Mutations in a minibinder against a CggR N-terminal DNA binding domain-containing protein

A proline on a strand of the target presented its ring at the binding site, among aliphatic side chains and the charged and polar residues of nearby helices and loops. The target was the CggR N-terminal DNA binding domain-containing protein from a Thermoplasmatota archaeon, possibly a single domain of it, and the binder was a 91-residue minibinder. Every structure and binding outcome described here was computed rather than measured.

Target sequence: MVKHSLTEELRSEMELLDRTVDILTAIKKDQPIGINTLSERLEIESHKVRYSLRLLEKESIIEPTAKGAMITDKHEKFEKELIEELREMENNLEKMITALSE

Starting binder sequence: SEEELKKTKELGEDLLDWIDWAEEEGKKNPSDPAVAIALAGFQEAVRRLKEGLKDEDVTAEELEELAEEAVEKFRELRRALDELEAARAAQ

Co-folded model of the target and the binder:
Amino acid sequence: MVKHSLTEELRSEMELLDRTVDILTAIKKDQPIGINTLSERLEIESHKVRYSLRLLEKESIIEPTAKGAMITDKHEKFEKELIEELREMENNLEKMITALSE
Amino acid sequence: SEEELKKTKELGEDLLDWIDWAEEEGKKNPSDPAVAIALAGFQEAVRRLKEGLKDEDVTAEELEELAEEAVEKFRELRRALDELEAARAAQ
Repeated sequence: MVKHSLTEELRSEMELLDRTVDILTAIKKDQPIGINTLSERLEIESHKVRYSLRLLEKESIIEPTAKGAMITDKHEKFEKELIEELREMENNLEKMITALSE
Repeated sequence: SEEELKKTKELGEDLLDWIDWAEEEGKKNPSDPAVAIALAGFQEAVRRLKEGLKDEDVTAEELEELAEEAVEKFRELRRALDELEAARAAQ
């Protein structure tokens, strides 16, 4: 796979986003759930799980409890907005591919 | 039970690792009275949970109560930080 310097940072951020969505999905399914359980089930290193939890908690999408992470009532709005942003990215990607194609 | 105590200790340690960032954020805003008060409460709750995790005689119930207090104080500190951010954005 060819990795260009123009896309390296974008690819890294997309991997973080992908991992964070996986973690959010797991919390929705199995809440309350702790870091170690998330790490084991998703096969994601604990420090990466913790980082994603902090991102989600910073936006108040999840919250800590004595028994682990739980979603908040803000999760639906966040998910709808994220889906809209992802669809815009799909459109932008199509534009770039079309522009480069003959 | 021993199983419940082990799981509760693990959850308490996970909680501490997760919420530890809030102390640093609180310290970055020393002039805001609400943040300062909430930070002090948070630091005390974290200290007590850490002491409970080291206590040879602690029960799972006692650890859960300490974790619940730490969560409550974390939420108070988060609220104070969020309100400060909102006030700055309203400028």

The binder met the target through its first and third helices. Each step mutated the best design so far and was compared with it.

Step 1, I19R, replaced a first-helix isoleucine that rested against target Pro64. Predicted binding went down sharply. The arginine found no steady partner, binder Trp18 lost target Ala69, and binder Arg78 lost its hydrogen bonds to the target backbone at Glu57 and Lys58. A long, charged side chain probably fitted this nonpolar spot poorly and disturbed its neighbours.

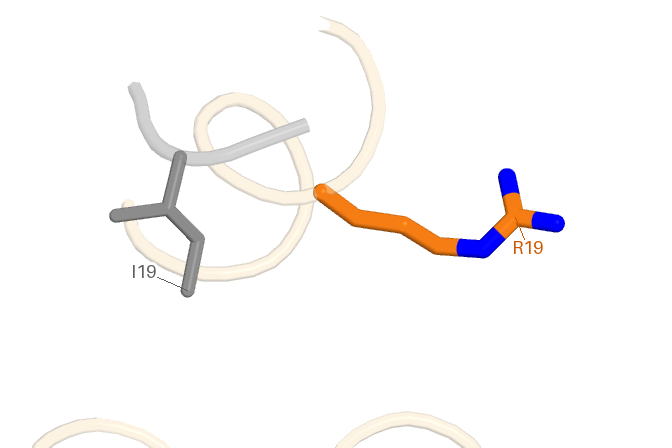
I19R, with the old binder laid onto the new pose, the old side chain gray and the new one orange; target residues, blue in other close-ups, are too distant to be drawn. Here and below, any dashes link polar atoms that lie close in one sampled model; the text follows the consensus of the predictions, so the two can differ.

Step 2, E64Q, neutralized a third-helix glutamate that formed a salt bridge with target Lys67. Following the mutation, the binder was predicted to bind about as strongly as before, and the glutamate was retained. The glutamine only grazed target Ala66 and Lys67, suggesting that the bridge contributed little.

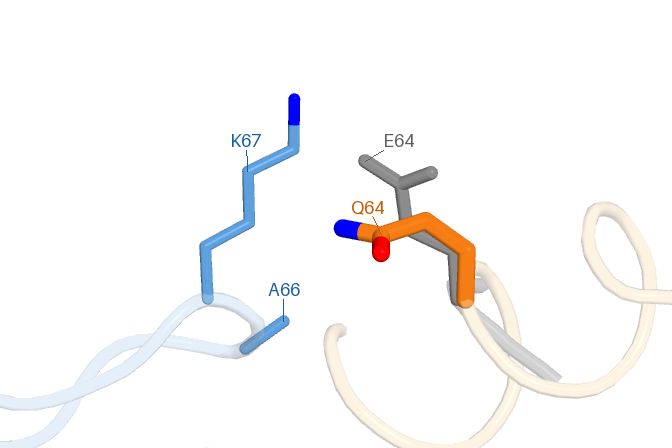
E64Q beside target Ala66 and Lys67.

Step 3, W18Y, changed the first-helix tryptophan that lay against target Leu53, Glu57, Ile62, Glu63, Pro64 and Ala69. It appeared to impair predicted binding. Tyrosine kept these partners except Ala69, so its single ring probably filled the space less completely than the indole.

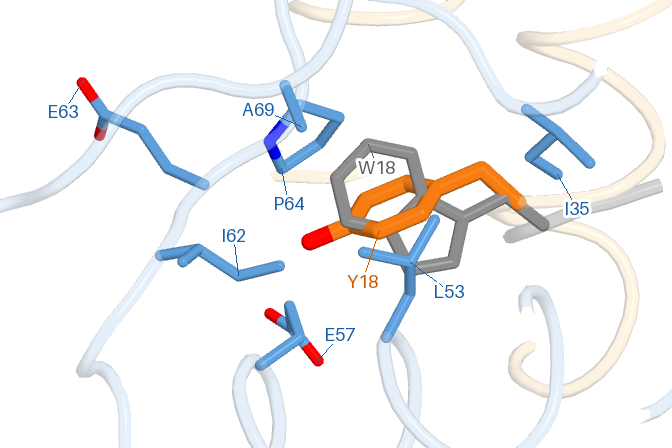
W18Y among target Ile35, Leu53, Glu57, Ile62, Glu63, Pro64 and Ala69.

Step 4, F74N, replaced a third-helix phenylalanine in contact with target Glu57 and Pro64. Computed binding went down. Asparagine scarcely reached either residue, and binder Trp18 lost target Glu63, although binder Trp21 gained target Lys58. A small amide was presumably a poor substitute for an aromatic ring against the proline.

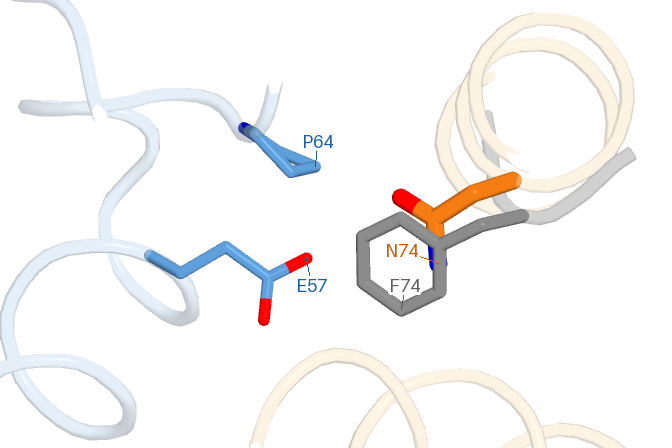
F74N beside target Glu57 and Pro64.

Step 5, E68V, altered a third-helix glutamate that only brushed target Ala66. Afterwards the binder was expected to bind much as before, and the mutation was not kept. Valine made the same marginal contact, consistent with a position at the edge of the interface.

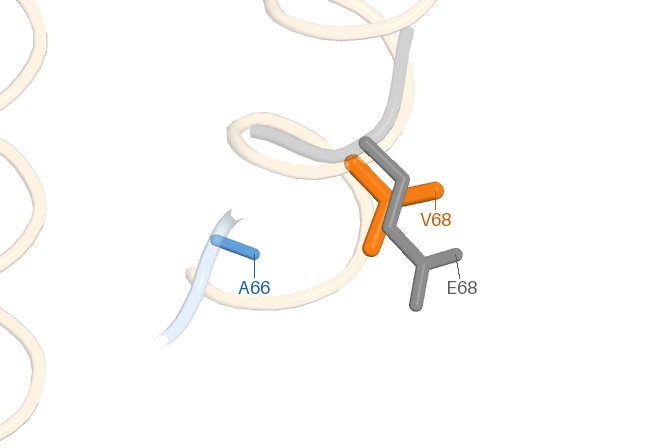
E68V near target Ala66.

Step 6, D14E, lengthened a first-helix aspartate that leaned on target Ile35. It appeared to improve predicted binding and was carried forward. Binder Glu14 packed against target Ile35 and Asn36 and hydrogen-bonded to the backbone of both and to the Asn36 side chain. Binder Lys7 also gained a hydrogen bond to target Thr37, while binder Asp17 lost its packing and salt bridge with target Arg50. The extra methylene probably let the carboxylate reach the start of a target helix, where unpaired backbone amides suit a negative charge.

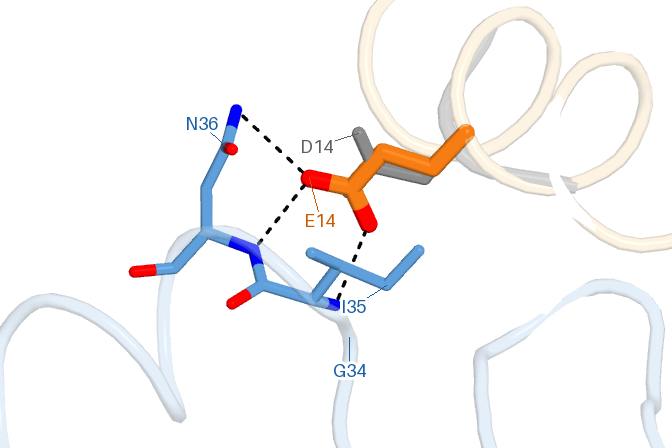
D14E beside target Gly34, Ile35 and Asn36.

Step 7, W18G, removed the binder side chain that spanned the target patch around Leu53, Ile62 and Pro64. Modelled binding fell relative to the Glu14 design. Glycine was left with a faint contact to target Glu57, although binder Glu14 gained target Gly34. Lost nonpolar burial was the likely cause, and glycine may also have loosened the helix.

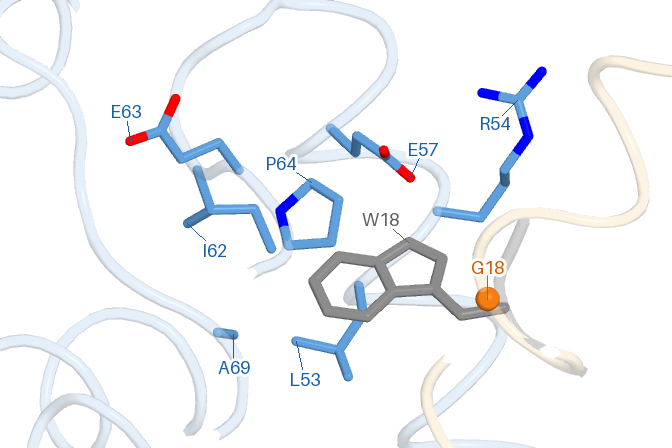
W18G among target Leu53, Arg54, Glu57, Ile62, Glu63, Pro64 and Ala69.

Step 8, E14F, replaced the binder glutamate that hydrogen-bonded to target Ile35 and Asn36. Following it, the binder was predicted to bind far more weakly. Phenylalanine kept only the packing against Ile35; binder Lys7 lost target Thr37, and binder Glu10 stopped packing against target Asn36. Binder Asp17 regained its bridge to target Arg50 and binder Trp21 engaged target Glu57, but these gains apparently could not offset a ring unable to satisfy the backbone amides.

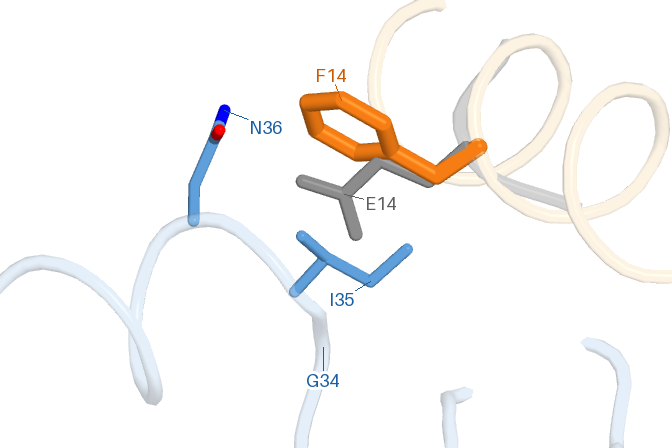
E14F beside target Gly34, Ile35 and Asn36.

Step 9, L11F, changed a first-helix leucine lying against target Lys67. It appeared to weaken computed binding. Phenylalanine still met Lys67, so the local contact did not explain the result. Binder Lys7 lost target Thr37 and binder Val71 lost target Pro64, which may reflect a shift in how the helices sat.

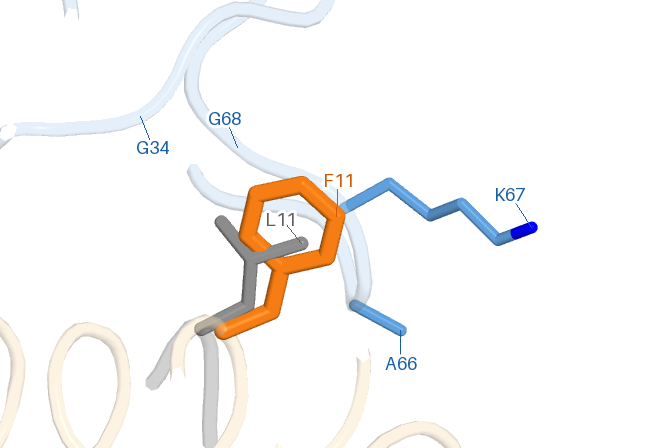
L11F with target Gly34, Ala66, Lys67 and Gly68.

Step 10, E64D, shortened the binder glutamate paired with target Lys67. Predicted binding stayed about level, and the mutation was not adopted. Aspartate preserved the salt bridge. Together with E64Q, this suggested that neither length nor negative charge mattered much here.

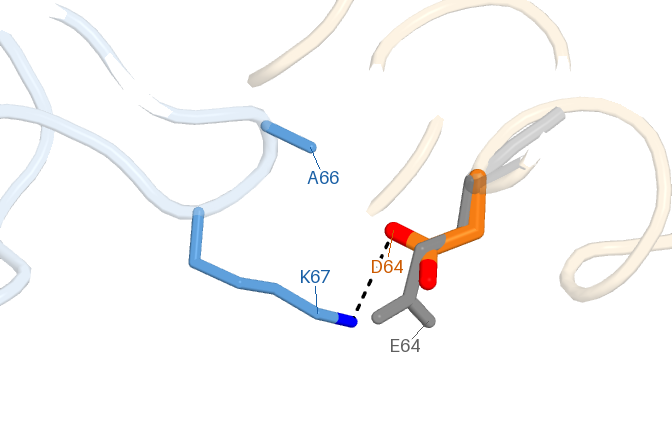
E64D beside target Ala66 and Lys67.

Step 11, I19L, exchanged the binder isoleucine on target Pro64 for its isomer. The resulting binder was modelled to bind about as strongly as before, and isoleucine stayed. Leucine kept the proline contact that arginine had lost, so nonpolar character seemed to matter more than branching.

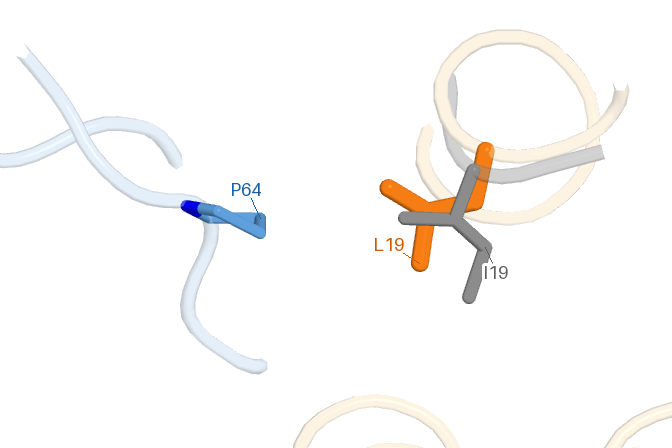
I19L beside target Pro64.

Step 12, L11M, returned to the binder leucine against target Lys67. It appeared to impair modelled binding. Methionine kept that contact, but the same neighbouring contacts were lost as with phenylalanine, along with the packing of binder Glu10 against target Asn36. The shape of leucine may have seated the binder better than either replacement.

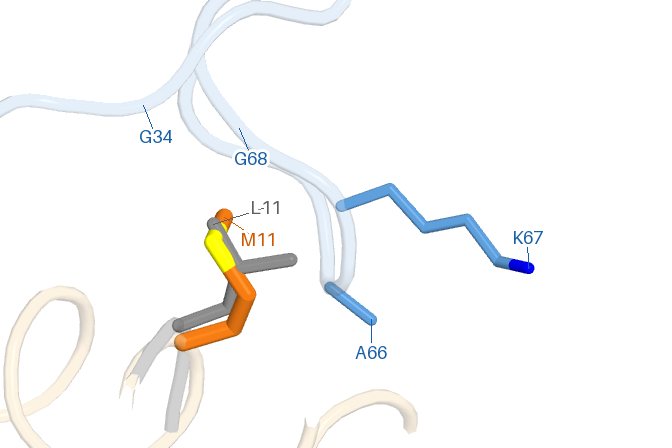
L11M with target Gly34, Ala66, Lys67 and Gly68.

Step 13, L15A, trimmed a first-helix leucine that only skimmed target Pro64 and Thr65. Predicted binding dropped. Alanine stayed in marginal contact with Thr65, and binder Asp17 regained its bridge to target Arg50. These contacts did not account for the drop; the leucine may have supported the surrounding binder side chains.

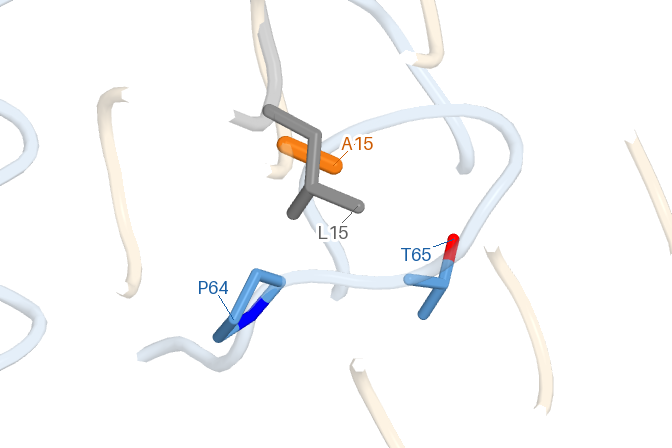
L15A near target Pro64 and Thr65.

Step 14, W18V, put valine in place of the binder tryptophan that stretched from target Leu53 to Pro64 and Ala69. Following the mutation, the binder was expected to bind more weakly. Valine packed only against Leu53, and binder Val71 lost target Pro64. New contacts from binder Glu14 to target Gly34 and binder Asp17 to target Arg50 did not compensate, suggesting that hydrophobicity without reach was insufficient.

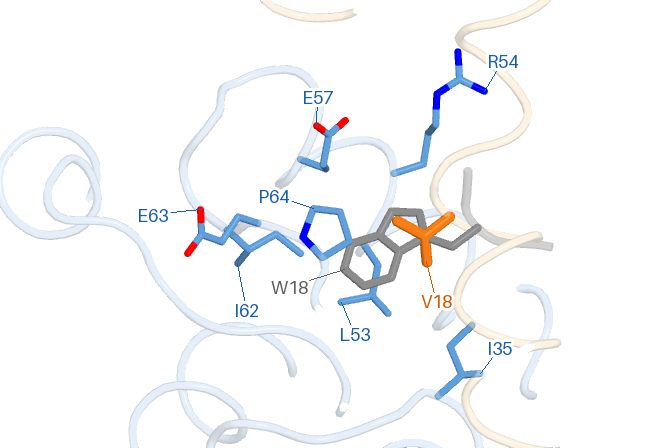
W18V among target Ile35, Leu53, Arg54, Glu57, Ile62, Glu63 and Pro64.

Step 15 repeated F74N, now in the Glu14 design, removing the binder ring from target Glu57 and Pro64. It again appeared to reduce predicted binding. Asparagine hardly met either residue. Gains elsewhere, including a salt bridge from binder Asp20 to target Arg54, apparently did not make up for the aromatic packing.

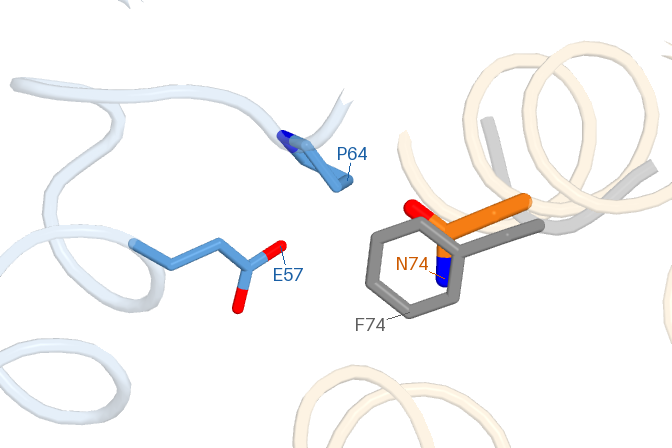
F74N with target Glu57 and Pro64.

Step 16, F74W, enlarged the same binder ring against target Glu57 and Pro64. Computed binding held roughly steady, and phenylalanine was retained. Tryptophan kept both partners and added none, implying that either aromatic side chain covered this surface adequately.

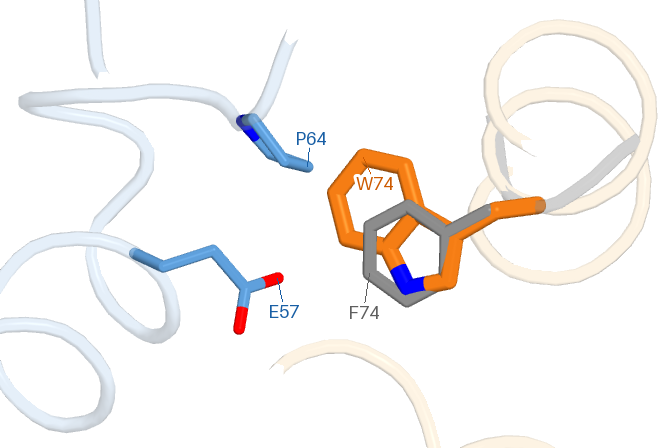
F74W beside target Glu57 and Pro64.

Step 17, W18Q, substituted an amide for the binder indole on the target patch around Leu53, Ile62 and Pro64. The binder was then predicted to bind more weakly. Glutamine retained only Pro64, and binder Val71 lost its contact with that proline, despite gains along the first helix. Like the other replacements here, glutamine probably covered too little of the patch.

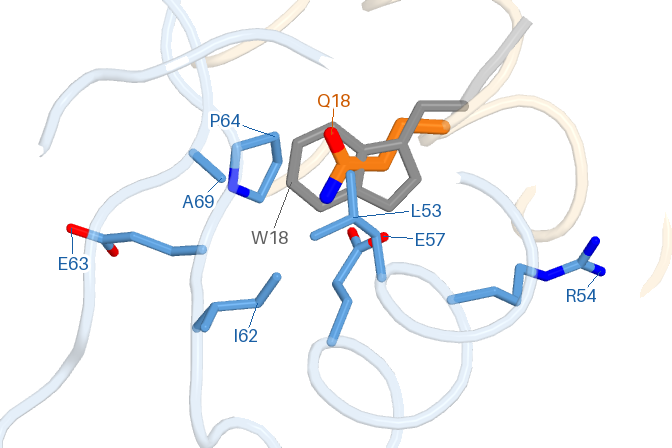
W18Q among target Leu53, Arg54, Glu57, Ile62, Glu63, Pro64 and Ala69.

Step 18, W21Y, changed a first-helix tryptophan resting on target Arg54. It appeared to improve predicted binding and was kept. Tyrosine packed against target Arg54 and Lys58 and hydrogen-bonded to target Glu57. Binder Asp17 and Trp18 gained backbone hydrogen bonds to target Arg54, and binder Glu25 formed a salt bridge with target Lys58, while binder Lys7 lost target Thr37 and binder Arg78 lost target Lys58. The smaller ring and its hydroxyl may have let the first helix settle more closely against this charged target helix.

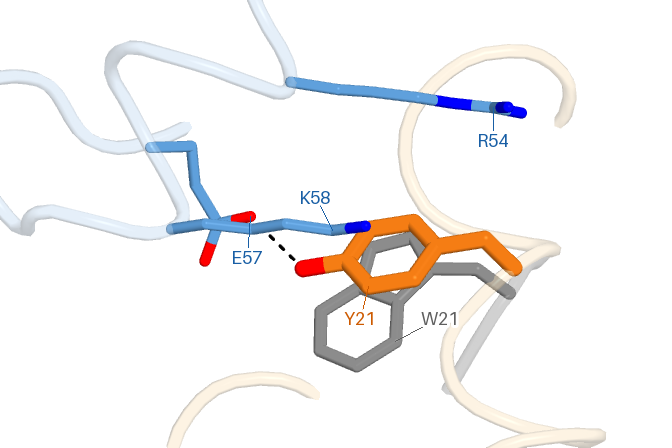
W21Y beside target Arg54, Glu57 and Lys58.

The best design overall carried D14E and W21Y. It was predicted to bind far better than the starting design, and its interface was modelled with confidence.

Final binder sequence: SEEELKKTKELGEELLDWIDYAEEEGKKNPSDPAVAIALAGFQEAVRRLKEGLKDEDVTAEELEELAEEAVEKFRELRRALDELEAARAAQ

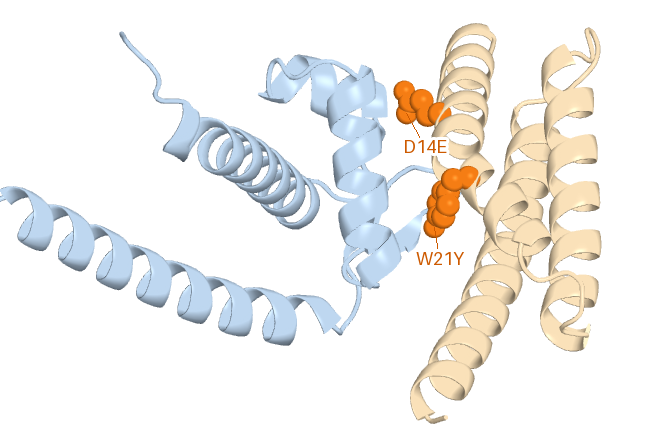
The final complex, with the target pale blue, the binder pale orange and the side chains changed by D14E and W21Y as orange spheres.

The predictions favored a nonpolar centre flanked by well-placed hydrogen bonds. At the centre, binder position 18 was best served by tryptophan, reaching from target Leu53 to Pro64 and Ala69. The target proline was further covered by isoleucine or leucine at binder position 19 and phenylalanine or tryptophan at 74. On the flanks, the predictions favored binder Glu14 for the target backbone at Ile35 and Asn36, and binder Tyr21 for target Arg54, Glu57 and Lys58. Leucine was preferred at binder positions 11 and 15, whereas 64 and 68 tolerated the mutations tried. The changes to avoid in the binder, as predicted, were smaller side chains at 15 or 18, phenylalanine or methionine at 11, a small polar residue at 74 and, above all, arginine at 19 or phenylalanine at 14.